Side-chain changes in a nanobody against a DUF4440 protein

The surface covered by this nanobody lies on a DUF4440 domain-containing protein from Methanomicrobiales. It takes in a helix bearing both charged and hydrophobic residues, the neighbouring strands and loops, and the C-terminal end of the chain shown. All structures and outcomes below were computed, so experiments might tell a different story.

Target sequence: MEDLLSTLLDIEKRAWKAADVRDVEFYREYLAPEALVVTLCAVLDRDGIIRDLIENPNELPAYVITDPKVVPLGEKGAVLAYTVSFGGQTIFVSTVYTRSDGRWRAAFHQRTPASPATCPAD

Starting nanobody (VHH): QGQLVESGGGLVQPGGSLRLSCADAGDYFGSKINAWYRQAPGKERELVARIDQGGSTKYADFVKGRFTISRDNAKSTLYLQMNSLKPEDTAMYYCARISLFFDQAAYWGQGTRVTVSA

Co-folded model of the target and the binder:
Amino acid sequence: MEDLLSTLLDIEKRAWKAADVRDVEFYREYLAPEALVVTLCAVLDRDGIIRDLIENPNELPAYVITDPKVVPLGEKGAVLAYTVSFGGQTIFVSTVYTRSDGRWRAAFHQRTPASPATCPAD
Amino acid sequence: QGQLVESGGGLVQPGGSLRLSCADAGDYFGSKINAWYRQAPGKERELVARIDQGGSTKYADFVKGRFTISRDNAKSTLYLQMNSLKPEDTAMYYCARISLFFDQAAYWGQGTRVTVSA
């Protein structure tokens, strides 16, 4: 039996893999129409996320996901929270999922470095 | 995949000028953040200047009006005009594309050397 945590964690891991290999078709289905990502550099909407993936083809640094937790938000919403080691940095991550048409889609994603950090371009 | 190729480095006296260029031979130029970074011997790579999708620029504090970043989207070329050069500007200079999604300089050129000495 899979629970909500296992379901969303599997999707999140596939999203990291898709970003690593630039699987844009995955992201077109994965992102809700209203999706936003908050990063150190910007707030990106769905089109901005997809454009960034197309336009920056380099492989990601190594990453490891640990300590996943889920907060249900009724039947059609949930927050997946976890820690990722990404390029040797510890980062806390929250992804908000919404369910529609039998499918979980990412609607919001924010990363918070464990140590003070700024956008590389600042 | 595109390649970033820097040029225009060289040896120059203090107070001199150089213009660096970065040609992007691939399909991904334009519509993103482009930047110049530098790395002096024994030091960490550091941001010099960046230009975003809309053409807005930012500069590291040490630049203080001496350098100007610009971009010609029609020629897929990024520039750094460097004036009033100082010995502490001696470094390898790299152009980069910044991934906004992962907050990383995700794509680097091979670099061009700038040496400022009497």

Numbering is sequential along each chain, with no antibody scheme. In the starting model, the binder's CDR3 made most of the contacts, CDR1 leaned on the helix around target Glu55, and CDR2 and framework residues met the target's Pro120 to Asp122. Each variant was made from, and compared with, the best design at that point, called the parent.

K58R, in CDR2, left the modelled interaction about as strong as before. The binder's lysine had formed a salt bridge with target Asp122, and arginine formed one too, as suits another long, positive side chain. Binder Arg50 and Arg97 gained hydrogen bonds to the target backbone, with no evident net benefit. The starting design remained the parent.

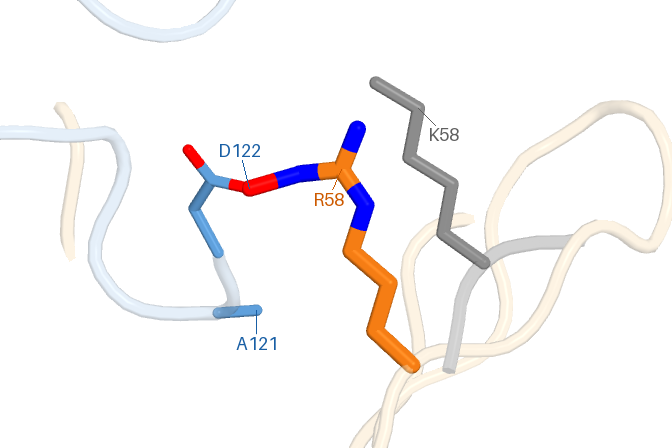
K58R beside target Ala121 and Asp122, with the old side chain in gray, the new one in orange and target residues in blue. In every panel, a dashed line is a polar contact in that particular model; the description keeps to bonds found in a majority of the models.

F101V, in CDR3, made little difference to predicted affinity. Binder Phe101 had rested against target Val37, Leu44, Ile49, Asp52 and Leu53, a largely hydrophobic patch. Valine reached only Ile49 and Asp52, but kept the backbone hydrogen bonds to target Asp52 and Arg111. Those bonds and a smaller nonpolar contact were apparently enough. The parent kept Phe101.

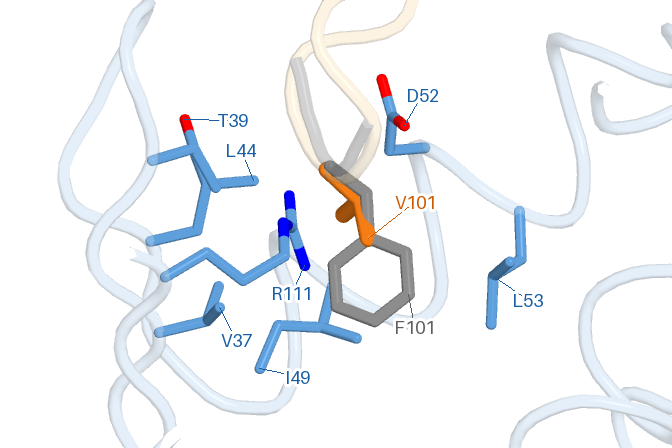
F101V among target Val37, Leu44, Ile49, Asp52, Leu53 and Arg111.

With K32F, in CDR1, the modelled interaction got stronger. Lysine had touched only target Glu55, whereas phenylalanine lay across Arg51, Asp52 and Glu55 of that helix. Charged side chains have nonpolar stems, and a flat ring may cover these better than a flexible lysine does. Nearby, binder Tyr28 gained contact with target Arg51, and the backbone of binder Asp27 formed a hydrogen bond to target Glu55, although their negative charges also came close. This variant became the parent.

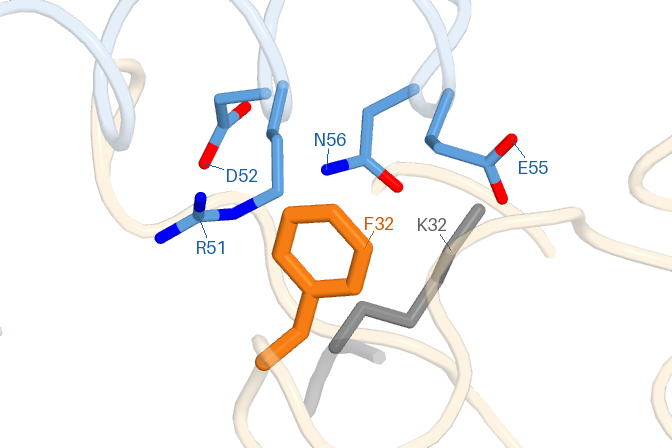
K32F with target Arg51, Asp52, Glu55 and Asn56.

F102S, in CDR3, was expected to reduce affinity. In the parent, the ring sat against target Ala19, Leu53, Asn58 and Leu60. The variant could not be placed reliably on the target, so its contacts are unknown, but a small, polar serine probably could not cover this mostly nonpolar surface. Phe102 stayed.

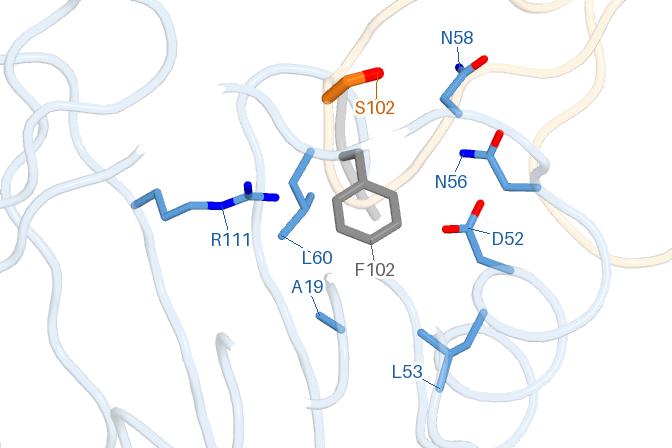
F102S near target Ala19, Leu53, Asn58 and Leu60.

F102P made the nanobody much less likely to bind, by the model, and gave no dependable binding geometry. Proline removed the same aromatic ring as serine had. It also lacks a backbone NH and restricts the chain's conformation, which may have disturbed the hydrogen bonds made by binder Phe101 and Asp103 on either side. The change was dropped.

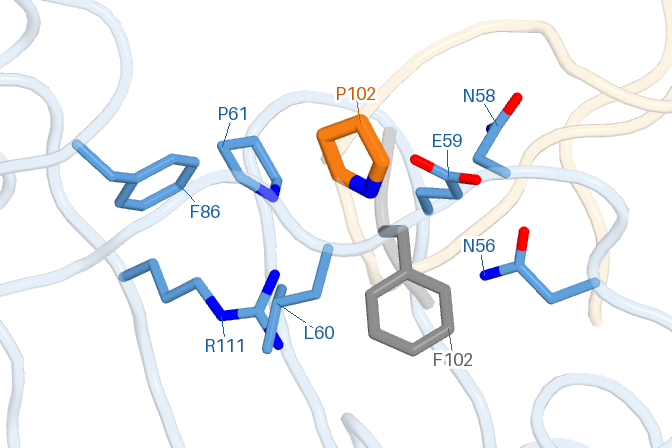
F102P with target Asn58, Leu60, Phe86 and Arg111.

S99Y, also in CDR3, greatly weakened the modelled interaction. Binder Ser99 had hydrogen-bonded to target Asp52 while sitting against target Asn56. Tyrosine has a hydroxyl too, but carries it at the far end of a bulky ring. The variant's position was uncertain, though a plausible reading is that the ring had no room where serine fitted. The parent was unchanged.

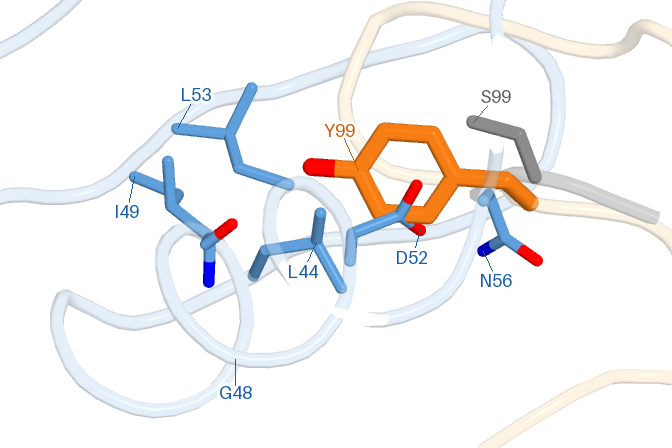
S99Y laid onto the parent's pose, near target Leu44, Ile49, Asp52 and Asn56.

Predicted affinity fell sharply with F101Q, and the parent again kept phenylalanine. No trustworthy structure emerged to compare with the ring's contacts around target Val37, Leu44, Ile49 and Leu53. Since valine had been tolerated, loss of the ring alone is an unlikely cause. More probably, glutamine's polar amide was a poor match for the hydrophobic patch.

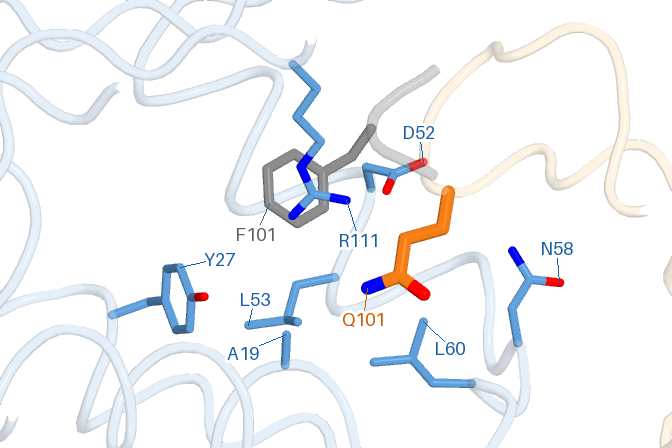
F101Q with target Ala19, Tyr27, Asp52, Leu53 and Arg111.

I33L, in CDR1, made the modelled interaction weaker. Isoleucine had contacted target Cys41, while leucine met target Ala121 instead. The contacts of binder Asp27 with target Glu55 and binder Tyr28 with target Arg51, which had arrived with K32F, disappeared. Moving the side chain's branch point may therefore have shifted how CDR1 sat on the helix. Ile33 was retained.

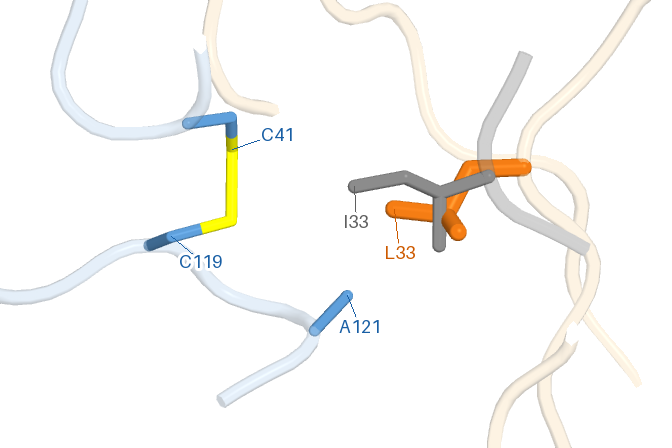
I33L beside target Cys41, Cys119 and Ala121.

By the model, the CDR2 change K58N left the nanobody less likely to bind. In this parent the lysine only grazed target Asp122, and the variant's contacts could not be assigned with confidence. Given that arginine had been an even trade, a long, positive side chain may help near this acidic residue even without a close salt bridge. The binder kept Lys58.

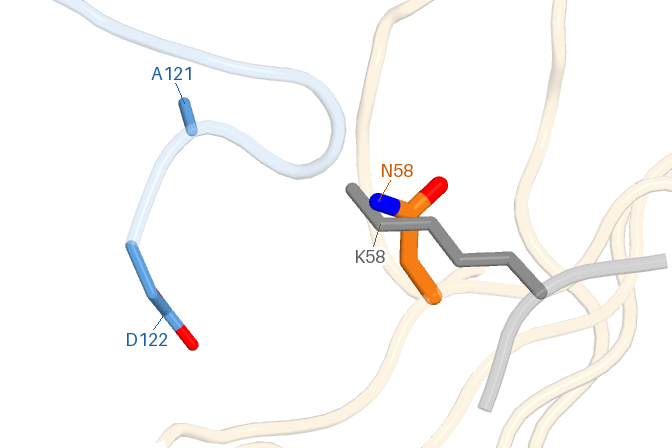
K58N beside target Ala121 and Asp122.

F32W was expected to lower affinity. Phenylalanine had lain along target Arg51, Asp52 and Glu55, and the model found no convincing arrangement with tryptophan. Being aromatic was evidently not sufficient at this CDR1 position, perhaps because the larger indole could not sit in the same space against the helix. Phe32 remained.

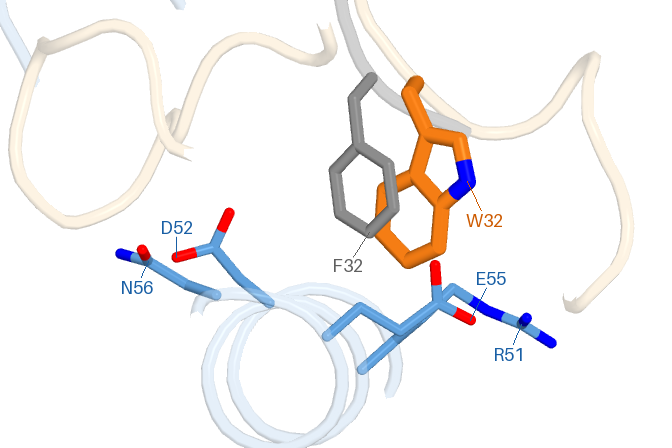
F32W with target Arg51, Asp52, Glu55 and Asn56.

The modelled interaction became much weaker with G26H, at the start of CDR1. Glycine had made only a glancing contact with target Glu55, and the variant's placement was unreliable, so the contacts do not explain the loss. Glycine can adopt backbone angles that other residues disfavor, and the loop may have depended on that. The change was not carried forward.

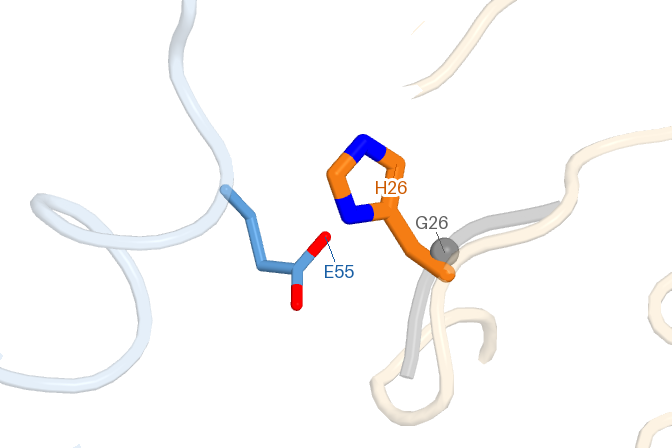
G26H near target Glu55.

Q104E, in CDR3, was expected to enhance affinity. Glutamine had hydrogen-bonded to target Asn58, whereas glutamate only brushed target Asn58 and Pro120. Meanwhile, binder Phe102 gained contact with target Arg22. The new negative charge or a small adjustment of the loop might have helped, but the glutamate's own contacts offer no clear reason. The parent now carried K32F+Q104E.

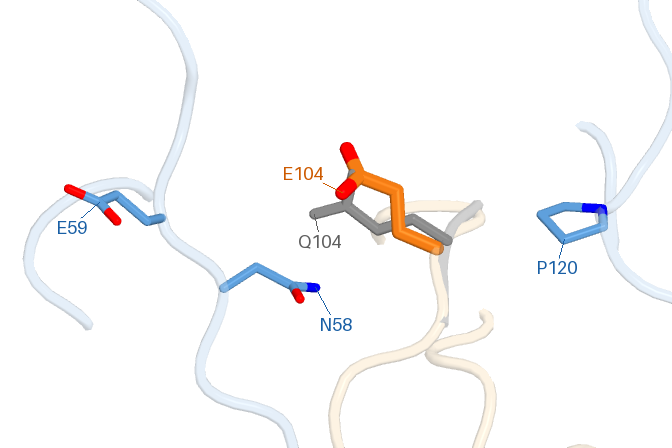
Q104E with target Asn58, Glu59 and Pro120.

F101D made binding far less likely, by the model, and left the shape of the complex in doubt. In phenylalanine's place, aspartate would bring a negative charge against target Leu44, Ile49 and Leu53, right beside the target's own Asp52. The cost of burying that charge is a likely explanation, in line with the contrast between valine and glutamine. Phe101 stayed.

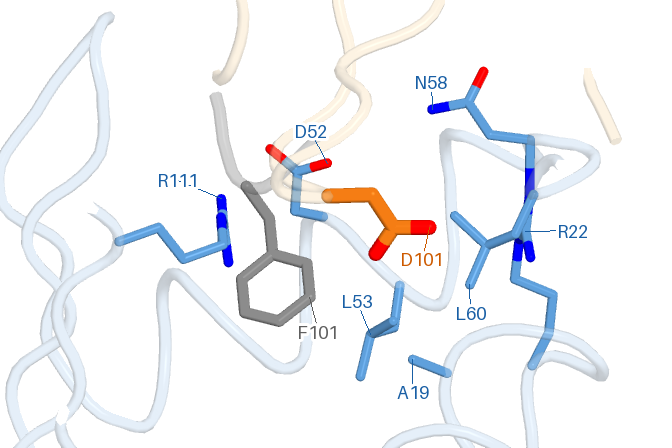
F101D laid onto the parent's pose, near target Ala19, Arg22, Asp52, Leu53 and Arg111.

A large drop in predicted affinity followed S99K. A lysine might seem a natural partner for target Asp52, but the model gave no reliable structure showing such a pair. Serine's short reach to Asp52, close against target Asn56, probably could not be reproduced by so long a side chain. The variant was set aside.

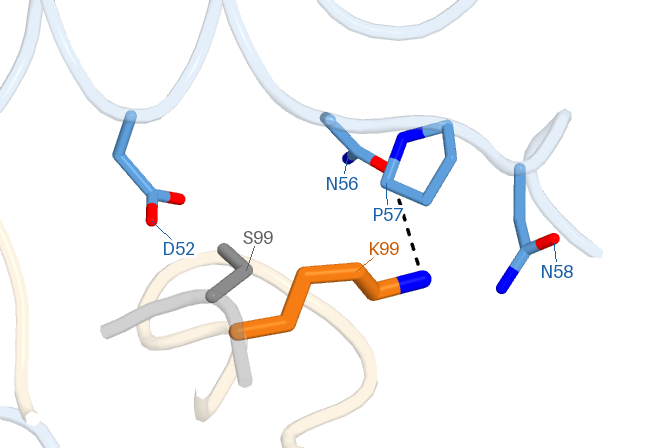
S99K with target Asp52, Asn56, Pro57 and Asn58.

S99D made the modelled interaction far weaker as well, with no settled binding mode. Aspartate is nearer to serine in size, but its charged form cannot donate a hydrogen bond to target Asp52 and would repel it. Together, the replacements at this position suggest a need for a small hydrogen-bond donor. Ser99 was kept.

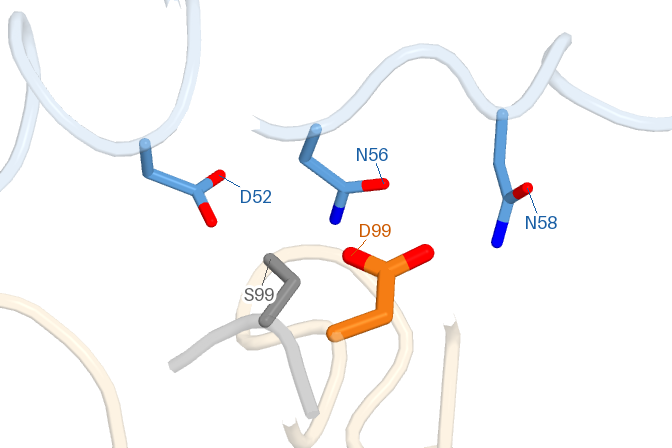
S99D with target Asp52, Asn56 and Asn58.

L100K, in CDR3, was expected to reduce affinity greatly. Leucine's side chain had nestled against target Ala42 and Leu44, while its backbone hydrogen-bonded to target Thr39 and Asp52. Where lysine would sit was unclear. Its charge presumably suited that nonpolar spot poorly, and any displacement would put the backbone bonds at risk too. The parent retained Leu100.

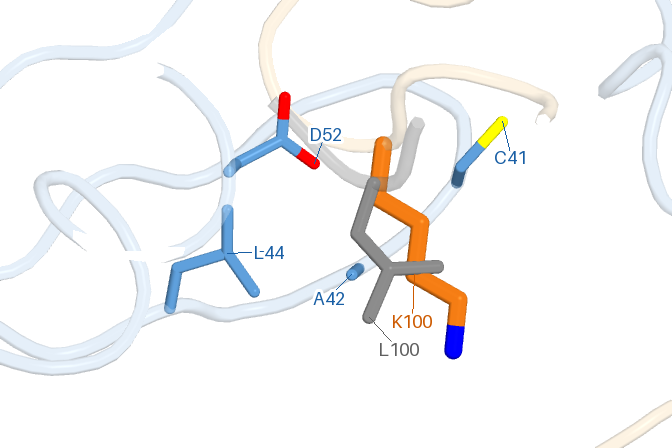
L100K near target Cys41, Ala42, Leu44 and Asp52.

A105I, further along CDR3, made the nanobody more likely to bind, by the model. Alanine had lightly touched target Asn58, and isoleucine made similarly faint contact with target Pro120, while binder Phe102 lost its contact with target Arg22. These contacts do not account for the gain, although a branched side chain may have steadied the loop. The change was kept.

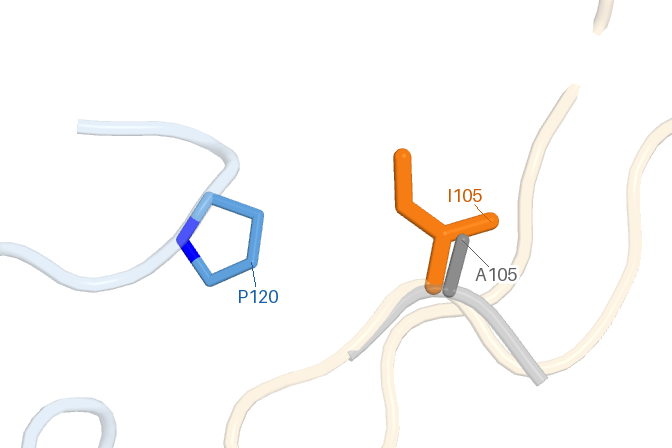
A105I near target Pro120.

The best design overall was K32F+Q104E+A105I. Its modelled interaction was much stronger than that of the starting nanobody, and its interface was predicted with confidence.

Final sequence: QGQLVESGGGLVQPGGSLRLSCADAGDYFGSFINAWYRQAPGKERELVARIDQGGSTKYADFVKGRFTISRDNAKSTLYLQMNSLKPEDTAMYYCARISLFFDEIAYWGQGTRVTVSA

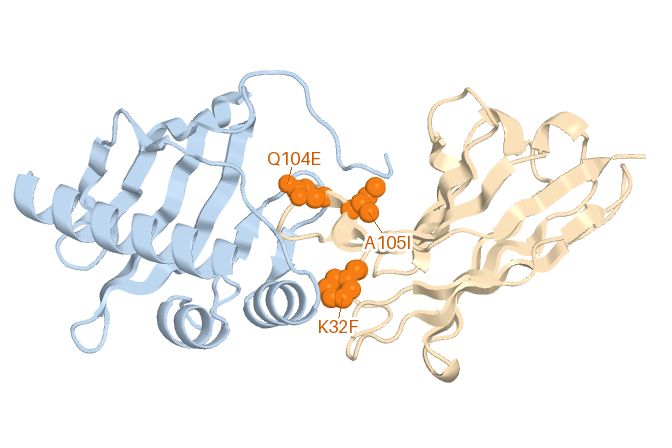
The whole final complex, with the target in pale blue, the binder in pale orange and the side chains of K32F+Q104E+A105I as orange spheres.

For this target, the predictions favor an interface built around binder positions 99 to 103. Position 99 did best as a small serine bonding to target Asp52. Positions 100 and 101 called for nonpolar side chains on a backbone that hydrogen-bonds to the target, with leucine at 100 and either phenylalanine or valine at 101. Position 102 favored phenylalanine against target Ala19 and Leu53. Binder Asp103 bonded to the target loop from Thr39 to Cys41 and formed a salt bridge with target Arg111, though it was never varied.

Around that core, the predictions favor a binder with Phe32 against the helix, Gly26 and Ile33 preserved in CDR1, and lysine or arginine at 58 near target Asp122. They also favor Glu104 and Ile105, for reasons the contacts leave open. The changes most worth avoiding, by the model, are bulk or charge at 99, lysine at 100, polar or charged side chains at 101, proline at 102 and histidine at 26. Tryptophan at 32, leucine at 33, asparagine at 58 and serine at 102 carried smaller but clear predicted costs.